Side-chain swaps in a minibinder for a Streptomyces carrier domain-containing protein

The starting design is a 94-residue minibinder that lays its second and third helices against a mostly helical face of its target, a carrier domain-containing protein from Streptomyces. All structures and binding outcomes here come from computation, not from measurement.

Target sequence, possibly one domain of the protein: MSDHTAAPAPTALAEVISRVTDVPAGQLTGDTRFDALGHWNSFAALRLLTAVEEHYGIKLDLRTYLGTETVGGLAGLIGAAPGGQRR

Starting design: SAEIREKLRKEIRKTLRKARKTVDEIVDENDPDEVRVARSIYRTIRRLRGMLPDLSEDDLELLLAVLEDFLKNLKKKKAKKRAEKGGKGKKKNN

Predicted structure:
Amino acid sequence: MSDHTAAPAPTALAEVISRVTDVPAGQLTGDTRFDALGHWNSFAALRLLTAVEEHYGIKLDLRTYLGTETVGGLAGLIGAAPGGQRR
Amino acid sequence: SAEIREKLRKEIRKTLRKARKTVDEIVDENDPDEVRVARSIYRTIRRLRGMLPDLSEDDLELLLAVLEDFLKNLKKKKAKKRAEKGGKGKKKNN
């Protein structure tokens, strides 16, 4: 139950999102919704997916990923992925 | 089936080529922000092509649908830029 507050996004994930979206990494929290970021659309989601998979060396289920609404949800998805537990 | 997956991969590669071409037609080479975004799109296209062998039939169908929507939006953006050019009157002459 530790997600009641706007906890900071994990540092590495925040930097990956920042590079794709141009939102400063320090403004990202686990509660940040992707659709609240400027210029977010389905291809922006694909841009982020490929950056995340490359950075973490993982593969995410495409449908599950596209249904993920927040940075914290993505962090959880990354942590649950096979091979994603190394960091 | 393997045959269906390969047909989907071919269609996706075709759609990605069209998207790349449309981005080339839209990007303002004198605007550094647009160039940076275009380069990010090109990099993503390359990564998506590399993913295709590993995607299931269902994921290939989903990816194709997303990319066709993206291509539609690019073509709308291209048409909008042409309409704004037709409006003329205040363009810088660099």

The binder's Ile41, Thr44, Leu67 and Phe70 gather around the target's Phe43, while its Leu63 and Val66 meet the target's Leu46. Elsewhere, binder arginines form salt bridges with the target's Asp22 and Glu54. Each candidate makes one or more swaps in the incumbent, the best binder so far, and is compared with it.

1. Q: Binder Arg43 forms a salt bridge with target Glu54. What does R43I do? A: Predicted binding is about the same, and the incumbent stays. Ile43 finds no lasting partner on the target, which suggests that this salt bridge adds little overall.

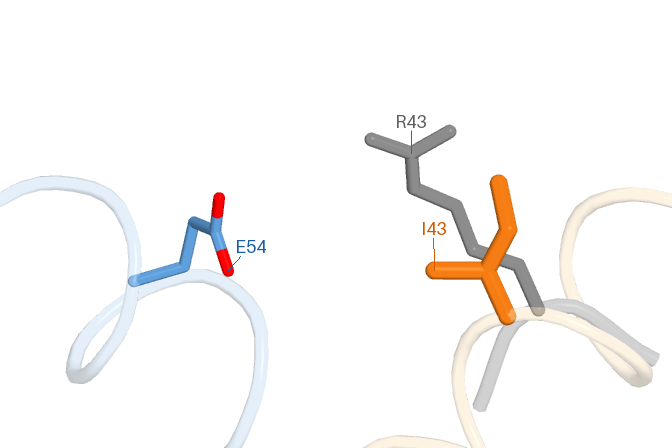
R43I beside target Glu54, with the old side chain in gray, the new one in orange and the target in blue. The close-ups each come from a single predicted structure, whose polar contacts are dashed; the description keeps to bonds found in a majority of the models.

2. Q: Binder Arg47 rests on target Thr50 and pairs with target Glu54. How does R47S fare? A: It is predicted to improve binding and becomes the incumbent. Ser47 keeps the Thr50 contact but gives up the salt bridge. The contacts do not explain the gain, though a long, flexible arginine may cost more to hold in place than its charge pairing repays.

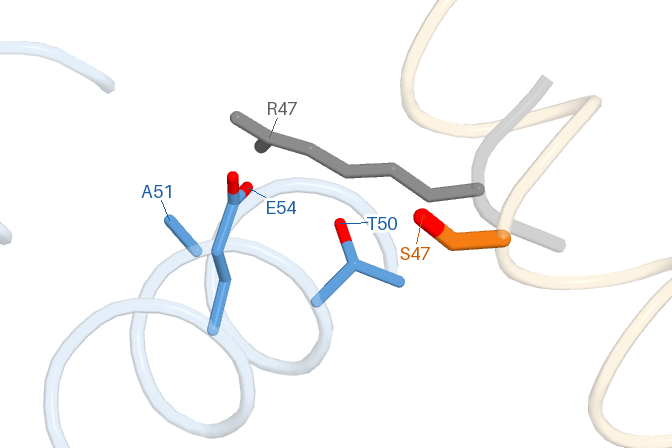
R47S with target Thr50, Ala51 and Glu54.

3. Q: Binder Val66 sits against target Ser42 and Leu46. What follows from V66M? A: The predicted stability of the complex hardly changes, so valine stays. Met66 keeps both contacts and also reaches target Leu66. The site seems to accept a longer, flexible nonpolar side chain without rewarding it.

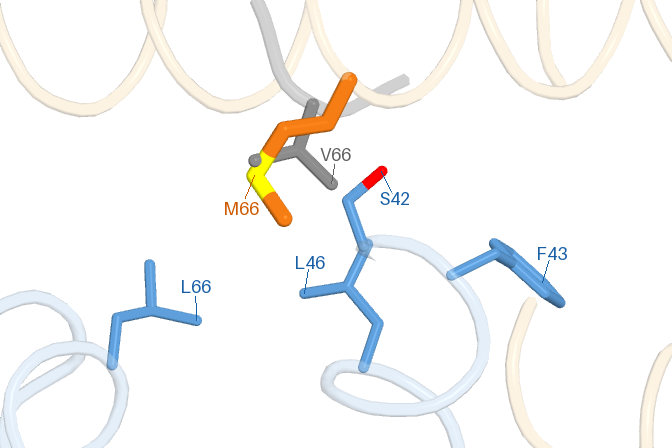
V66M with target Ser42, Phe43, Leu46 and Leu66.

4. Q: Binder Asp58 makes a backbone hydrogen bond to target Arg63. Does D58P matter? A: It leaves predicted binding essentially unchanged and is not kept. Pro58 only grazes Arg63, so the hydrogen bond appears dispensable.

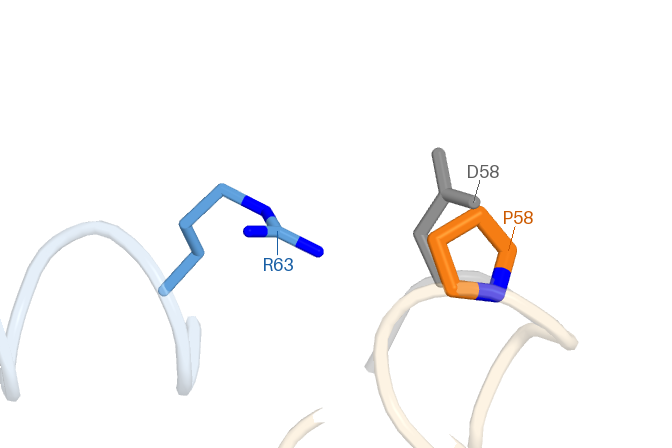
D58P beside target Arg63.

5. Q: Binder Leu48, in the second helix, lies against target Thr50. What is the effect of L48F? A: The swap is predicted to destabilize the complex greatly and is dropped. Phe48 meets target Leu46 instead, as does binder Thr44, while binder Leu63 loses Leu46 and binder Ser47 loses Thr50. The ring probably takes up too much room and disturbs its neighbors' packing.

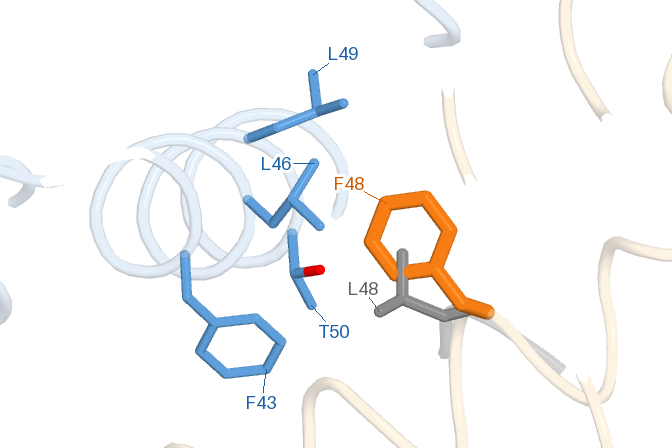
L48F with target Phe43, Leu46, Leu49 and Thr50.

6. Q: Binder Asp69 lightly brushes target Ser42. What happens with D69H? A: This candidate is predicted to impair binding, so aspartate remains. His69 has no persistent contact with the target. A small carboxylate may suit the nearby serine hydroxyl better than a ring does, although so faint a contact is thin evidence.

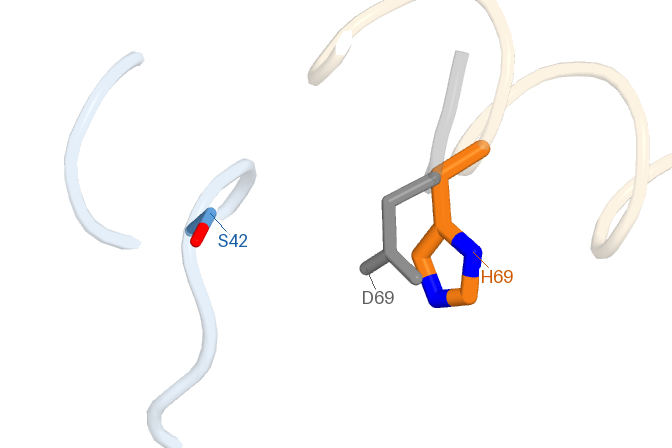
D69H beside target Ser42.

7. Q: V66S puts a hydroxyl where binder Val66 meets target Ser42 and Leu46. How does it compare? A: It is predicted to impair binding severely, and the incumbent stands. Ser66 scarcely reaches either residue. A small polar side chain likely leaves the nonpolar surface of Leu46 poorly covered.

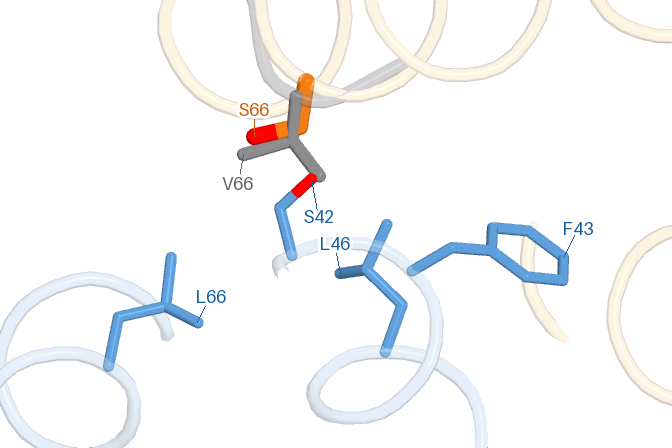
V66S with target Ser42, Phe43, Leu46 and Leu66.

8. Q: Binder Phe70 leans on target Phe43. What does F70M bring? A: It is predicted to destabilize the complex and is set aside. Met70 still touches Phe43, but binder Leu67 no longer does. The cost may lie in that disturbed neighbor more than in position 70 itself.

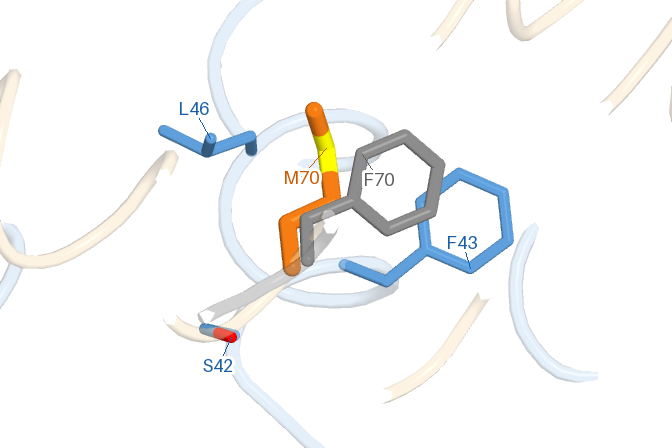
F70M with target Ser42, Phe43 and Leu46.

9. Q: Binder Asp59 touches target Leu62 and sits near the like charge of target Asp61, while binder Phe70 contacts target Phe43. What do D59P and F70L do together? A: The pair is predicted to destabilize the complex sharply, and neither is kept. Pro59 only skims target Leu62, Leu70 stays on Phe43, and binder Val66 loses target Ser42. Any relief of charge repulsion seems outweighed by looser packing, but the blame cannot be assigned to one swap.

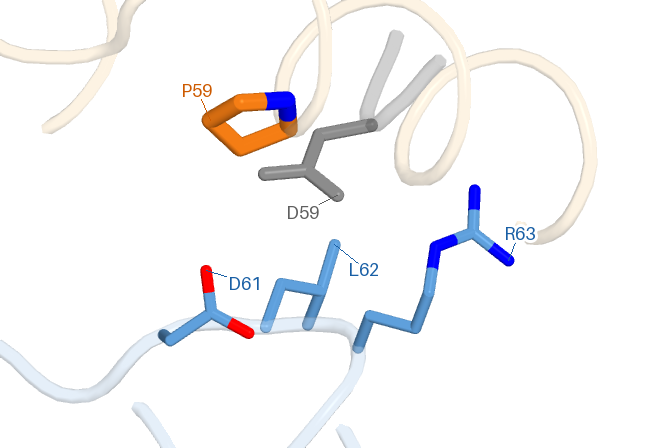
D59P with target Asp61, Leu62 and Arg63.

10. Q: In the incumbent, binder Leu67 contacts target Phe43 and Leu46. How does L67F turn out? A: It is predicted to impair binding greatly, so leucine stays. Phe67 keeps both partners, and binder Leu63 even gains target Leu62. The contacts alone do not account for the loss; perhaps the rigid ring fits badly in a space that suits leucine.

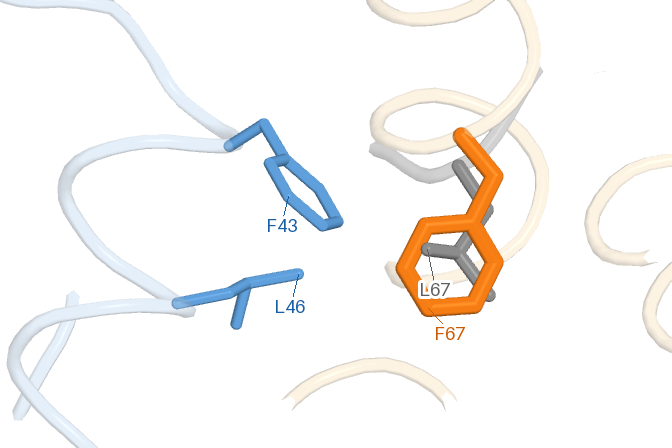
L67F with target Phe43 and Leu46.

11. Q: D69Y places a tyrosine where binder Asp69 just reaches target Ser42. What is the result? A: The swap is predicted to destabilize the complex and is not adopted. Tyr69 makes similarly faint contact with Ser42. With histidine and tyrosine both falling short, the position may prefer aspartate's small size or negative charge.

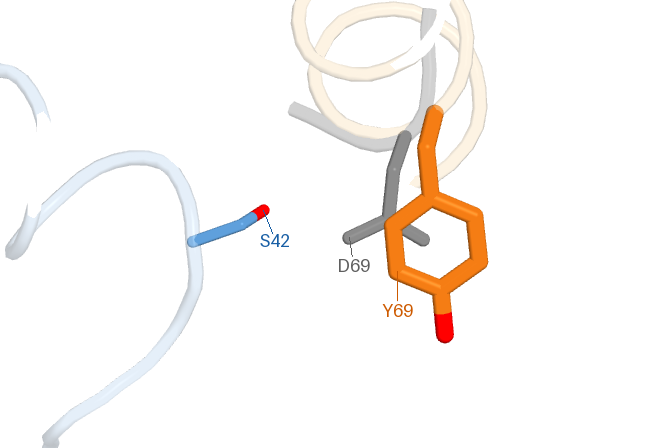
D69Y beside target Ser42.

12. Q: Binder Lys14, in the first helix, has no lasting target contact, and binder Phe70 lies on target Phe43. What comes of K14R with F70G? A: Together they are predicted to stabilize the complex, and both enter the incumbent. Arg14 also lacks a steady partner, and Gly70 only grazes target Ser42 and Phe43. However, binder Ala19 now meets target Phe43, binder Thr44 meets target Leu46, and binder Asp69 settles against Ser42. Removing the ring may let the surfaces sit closer, though neither swap is tested alone.

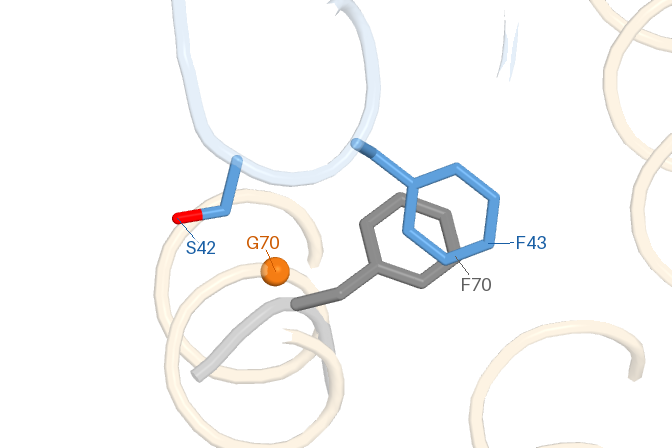
F70G with target Ser42 and Phe43.

13. Q: Binder Leu62 nestles against the target's Leu62, Arg63 and Leu66, and binder Val66 against the target's Ser42 and Leu46. How do L62E and V66H fare? A: This candidate is predicted to impair binding by a wide margin and is discarded. Glu62 retains only target Leu66, which His66 adds to valine's contacts. Binder Leu55 gains target Leu62, while binder Ala19 loses target Phe43. Burying polar groups against leucines is probably costly, but the two swaps' shares are unknown.

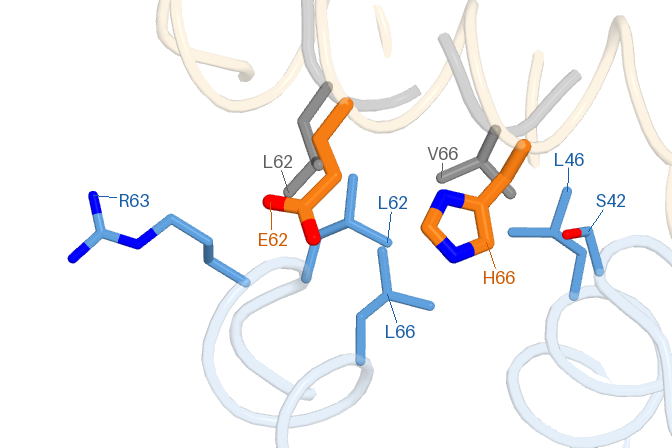
L62E and V66H with target Ser42, Leu46, Leu62, Arg63 and Leu66.

14. Q: Binder Val66 touches target Ser42 and Leu46, and binder Asp69 now hydrogen-bonds to that serine. What about V66F with D69Y? A: The combination is predicted to destabilize the complex strongly, leaving the incumbent in place. Phe66 adds target Ala45 and Leu66 and a backbone hydrogen bond to Ser42, whereas Tyr69 loses aspartate's hydrogen bond and hardly meets the serine. D69Y alone is unfavorable in an earlier incumbent, so it likely contributes; crowding by Phe66 is possible but not isolated.

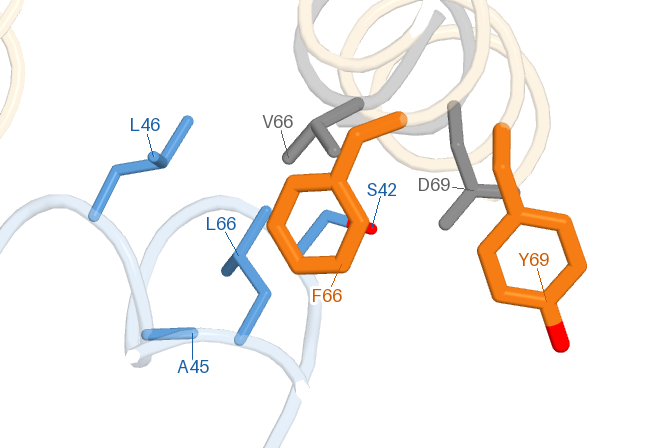
V66F and D69Y with target Ser42, Ala45, Leu46 and Leu66.

15. Q: Binder Ser47 rests on target Thr50. What does S47Q change? A: Predicted binding stays roughly level, and the swap is not carried forward. Gln47 keeps the contact and adds a hydrogen bond to the backbone of Thr50. That bond may merely replace one with water.

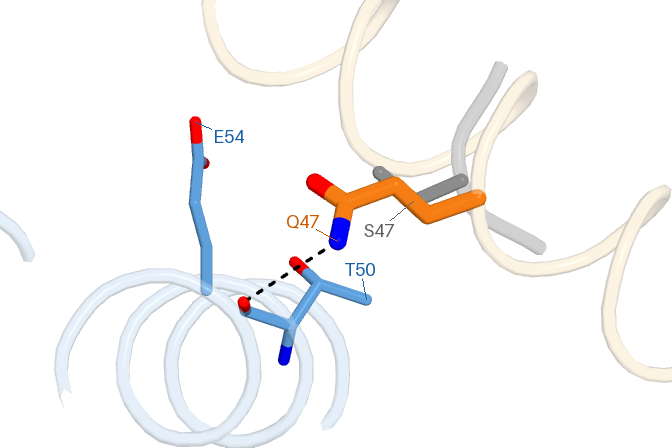
S47Q with target Thr50 and Glu54.

16. Q: R43H replaces the binder arginine that pairs with target Glu54. How does the complex respond? A: Its predicted stability is much the same, so Arg43 remains. His43 lies against Glu54 and hydrogen-bonds to it. Since isoleucine, histidine and arginine perform alike, this position appears undemanding.

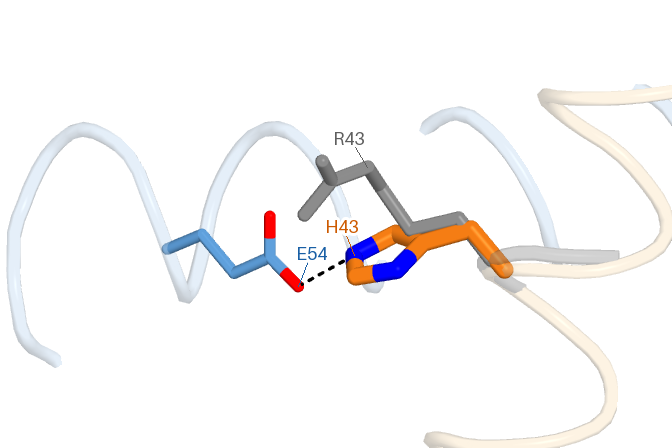
R43H beside target Glu54.

17. Q: S47H puts an imidazole ring where binder Ser47 touches target Thr50. What follows? A: The swap is predicted to improve binding and joins the incumbent. His47 keeps Thr50 and also packs against target Glu53, forming a hydrogen bond with it. Binder Arg43 gains packing against target Glu54, and binder Thr44 trades its hydrogen bond to Thr50 for a packing contact. Reaching Glu53, which arginine, serine and glutamine do not, plausibly explains the gain.

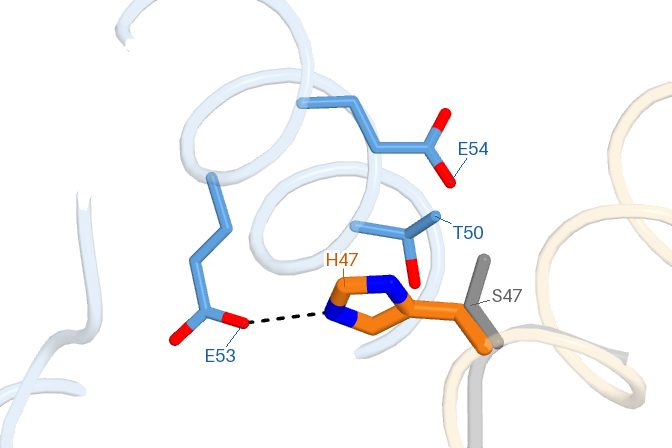
S47H with target Thr50, Glu53 and Glu54.

18. Q: Binder Ala19 contacts target Phe43, and binder Leu62 contacts the target's Leu62, Arg63 and Leu66. What do A19L and L62F do? A: They are predicted to impair binding heavily, and both are dropped. Phe62 keeps the same partners, but Leu19 only brushes Phe43. Binder Leu74 loses Phe43, and binder Asp69 loses its packing against target Ser42. Extra bulk at either site, or both, may wedge the surfaces apart.

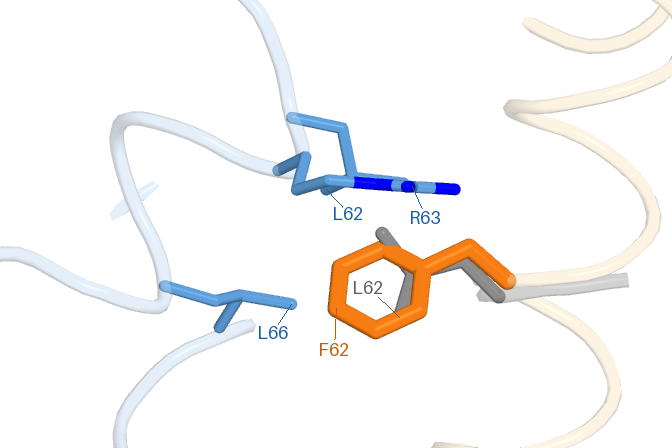
L62F with target Leu62, Arg63 and Leu66.

19. Q: Binder Ser40 hydrogen-bonds to target Arg47. How does S40Y compare? A: It makes no clear difference to predicted binding, and serine stays. Tyr40 loses the bond and just reaches target Arg19. Packing is also lost between binder Arg43 and target Glu54, and between binder Thr44 and target Phe43. The contacts do not show why these losses are tolerated.

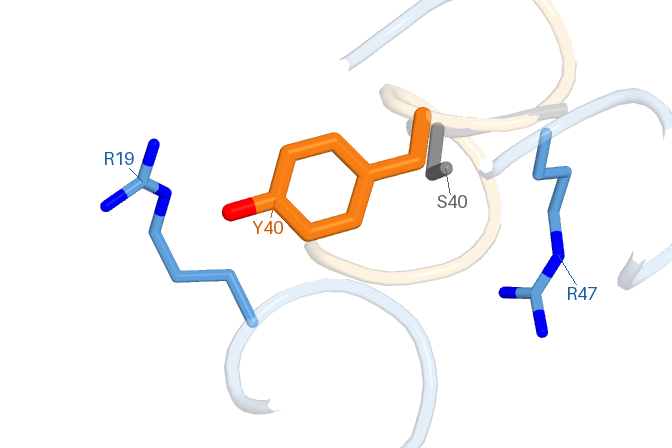
S40Y with target Arg19 and Arg47.

The best design is candidate 17, which differs from the start by K14R, R47H (by way of serine) and F70G. Together these swaps are predicted to improve binding greatly over the starting design.

Final design: SAEIREKLRKEIRRTLRKARKTVDEIVDENDPDEVRVARSIYRTIRHLRGMLPDLSEDDLELLLAVLEDGLKNLKKKKAKKRAEKGGKGKKKNN

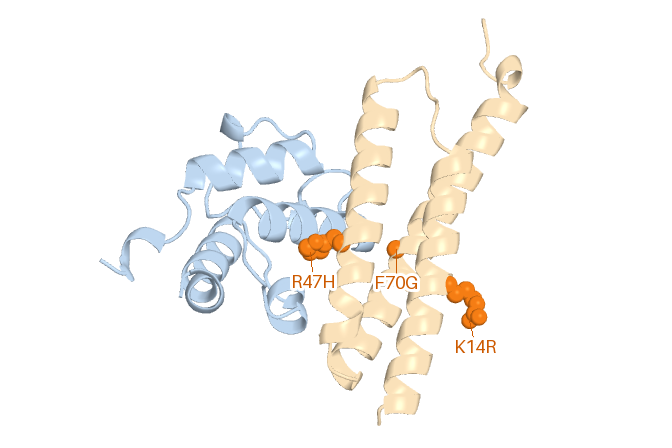
The whole final complex, with the target in pale blue, the binder in pale orange and the side chains that differ from the start as orange spheres.

The predictions favor a binder that covers the target's Phe43, Leu46, Leu62 and Leu66 with closely fitting, mostly aliphatic side chains. Binder Ala19, Ile41, Thr44, Leu48, Leu62, Leu63, Val66, Leu67 and Leu74 provide that cover. Leucine is strongly preferred to phenylalanine at 48 and 67, and position 66 takes valine or methionine but not serine. Glycine at 70, tested only alongside Arg14, is favored, perhaps because it makes room around target Phe43.

Around this core, the predictions favor histidine at binder position 47, within reach of target Glu53, and aspartate at 69, beside target Ser42. Binder positions 40, 43 and 58 tolerate the swaps tried. The things to avoid are added aromatic bulk in the core, polar side chains against the target's leucines, and rings at binder position 69.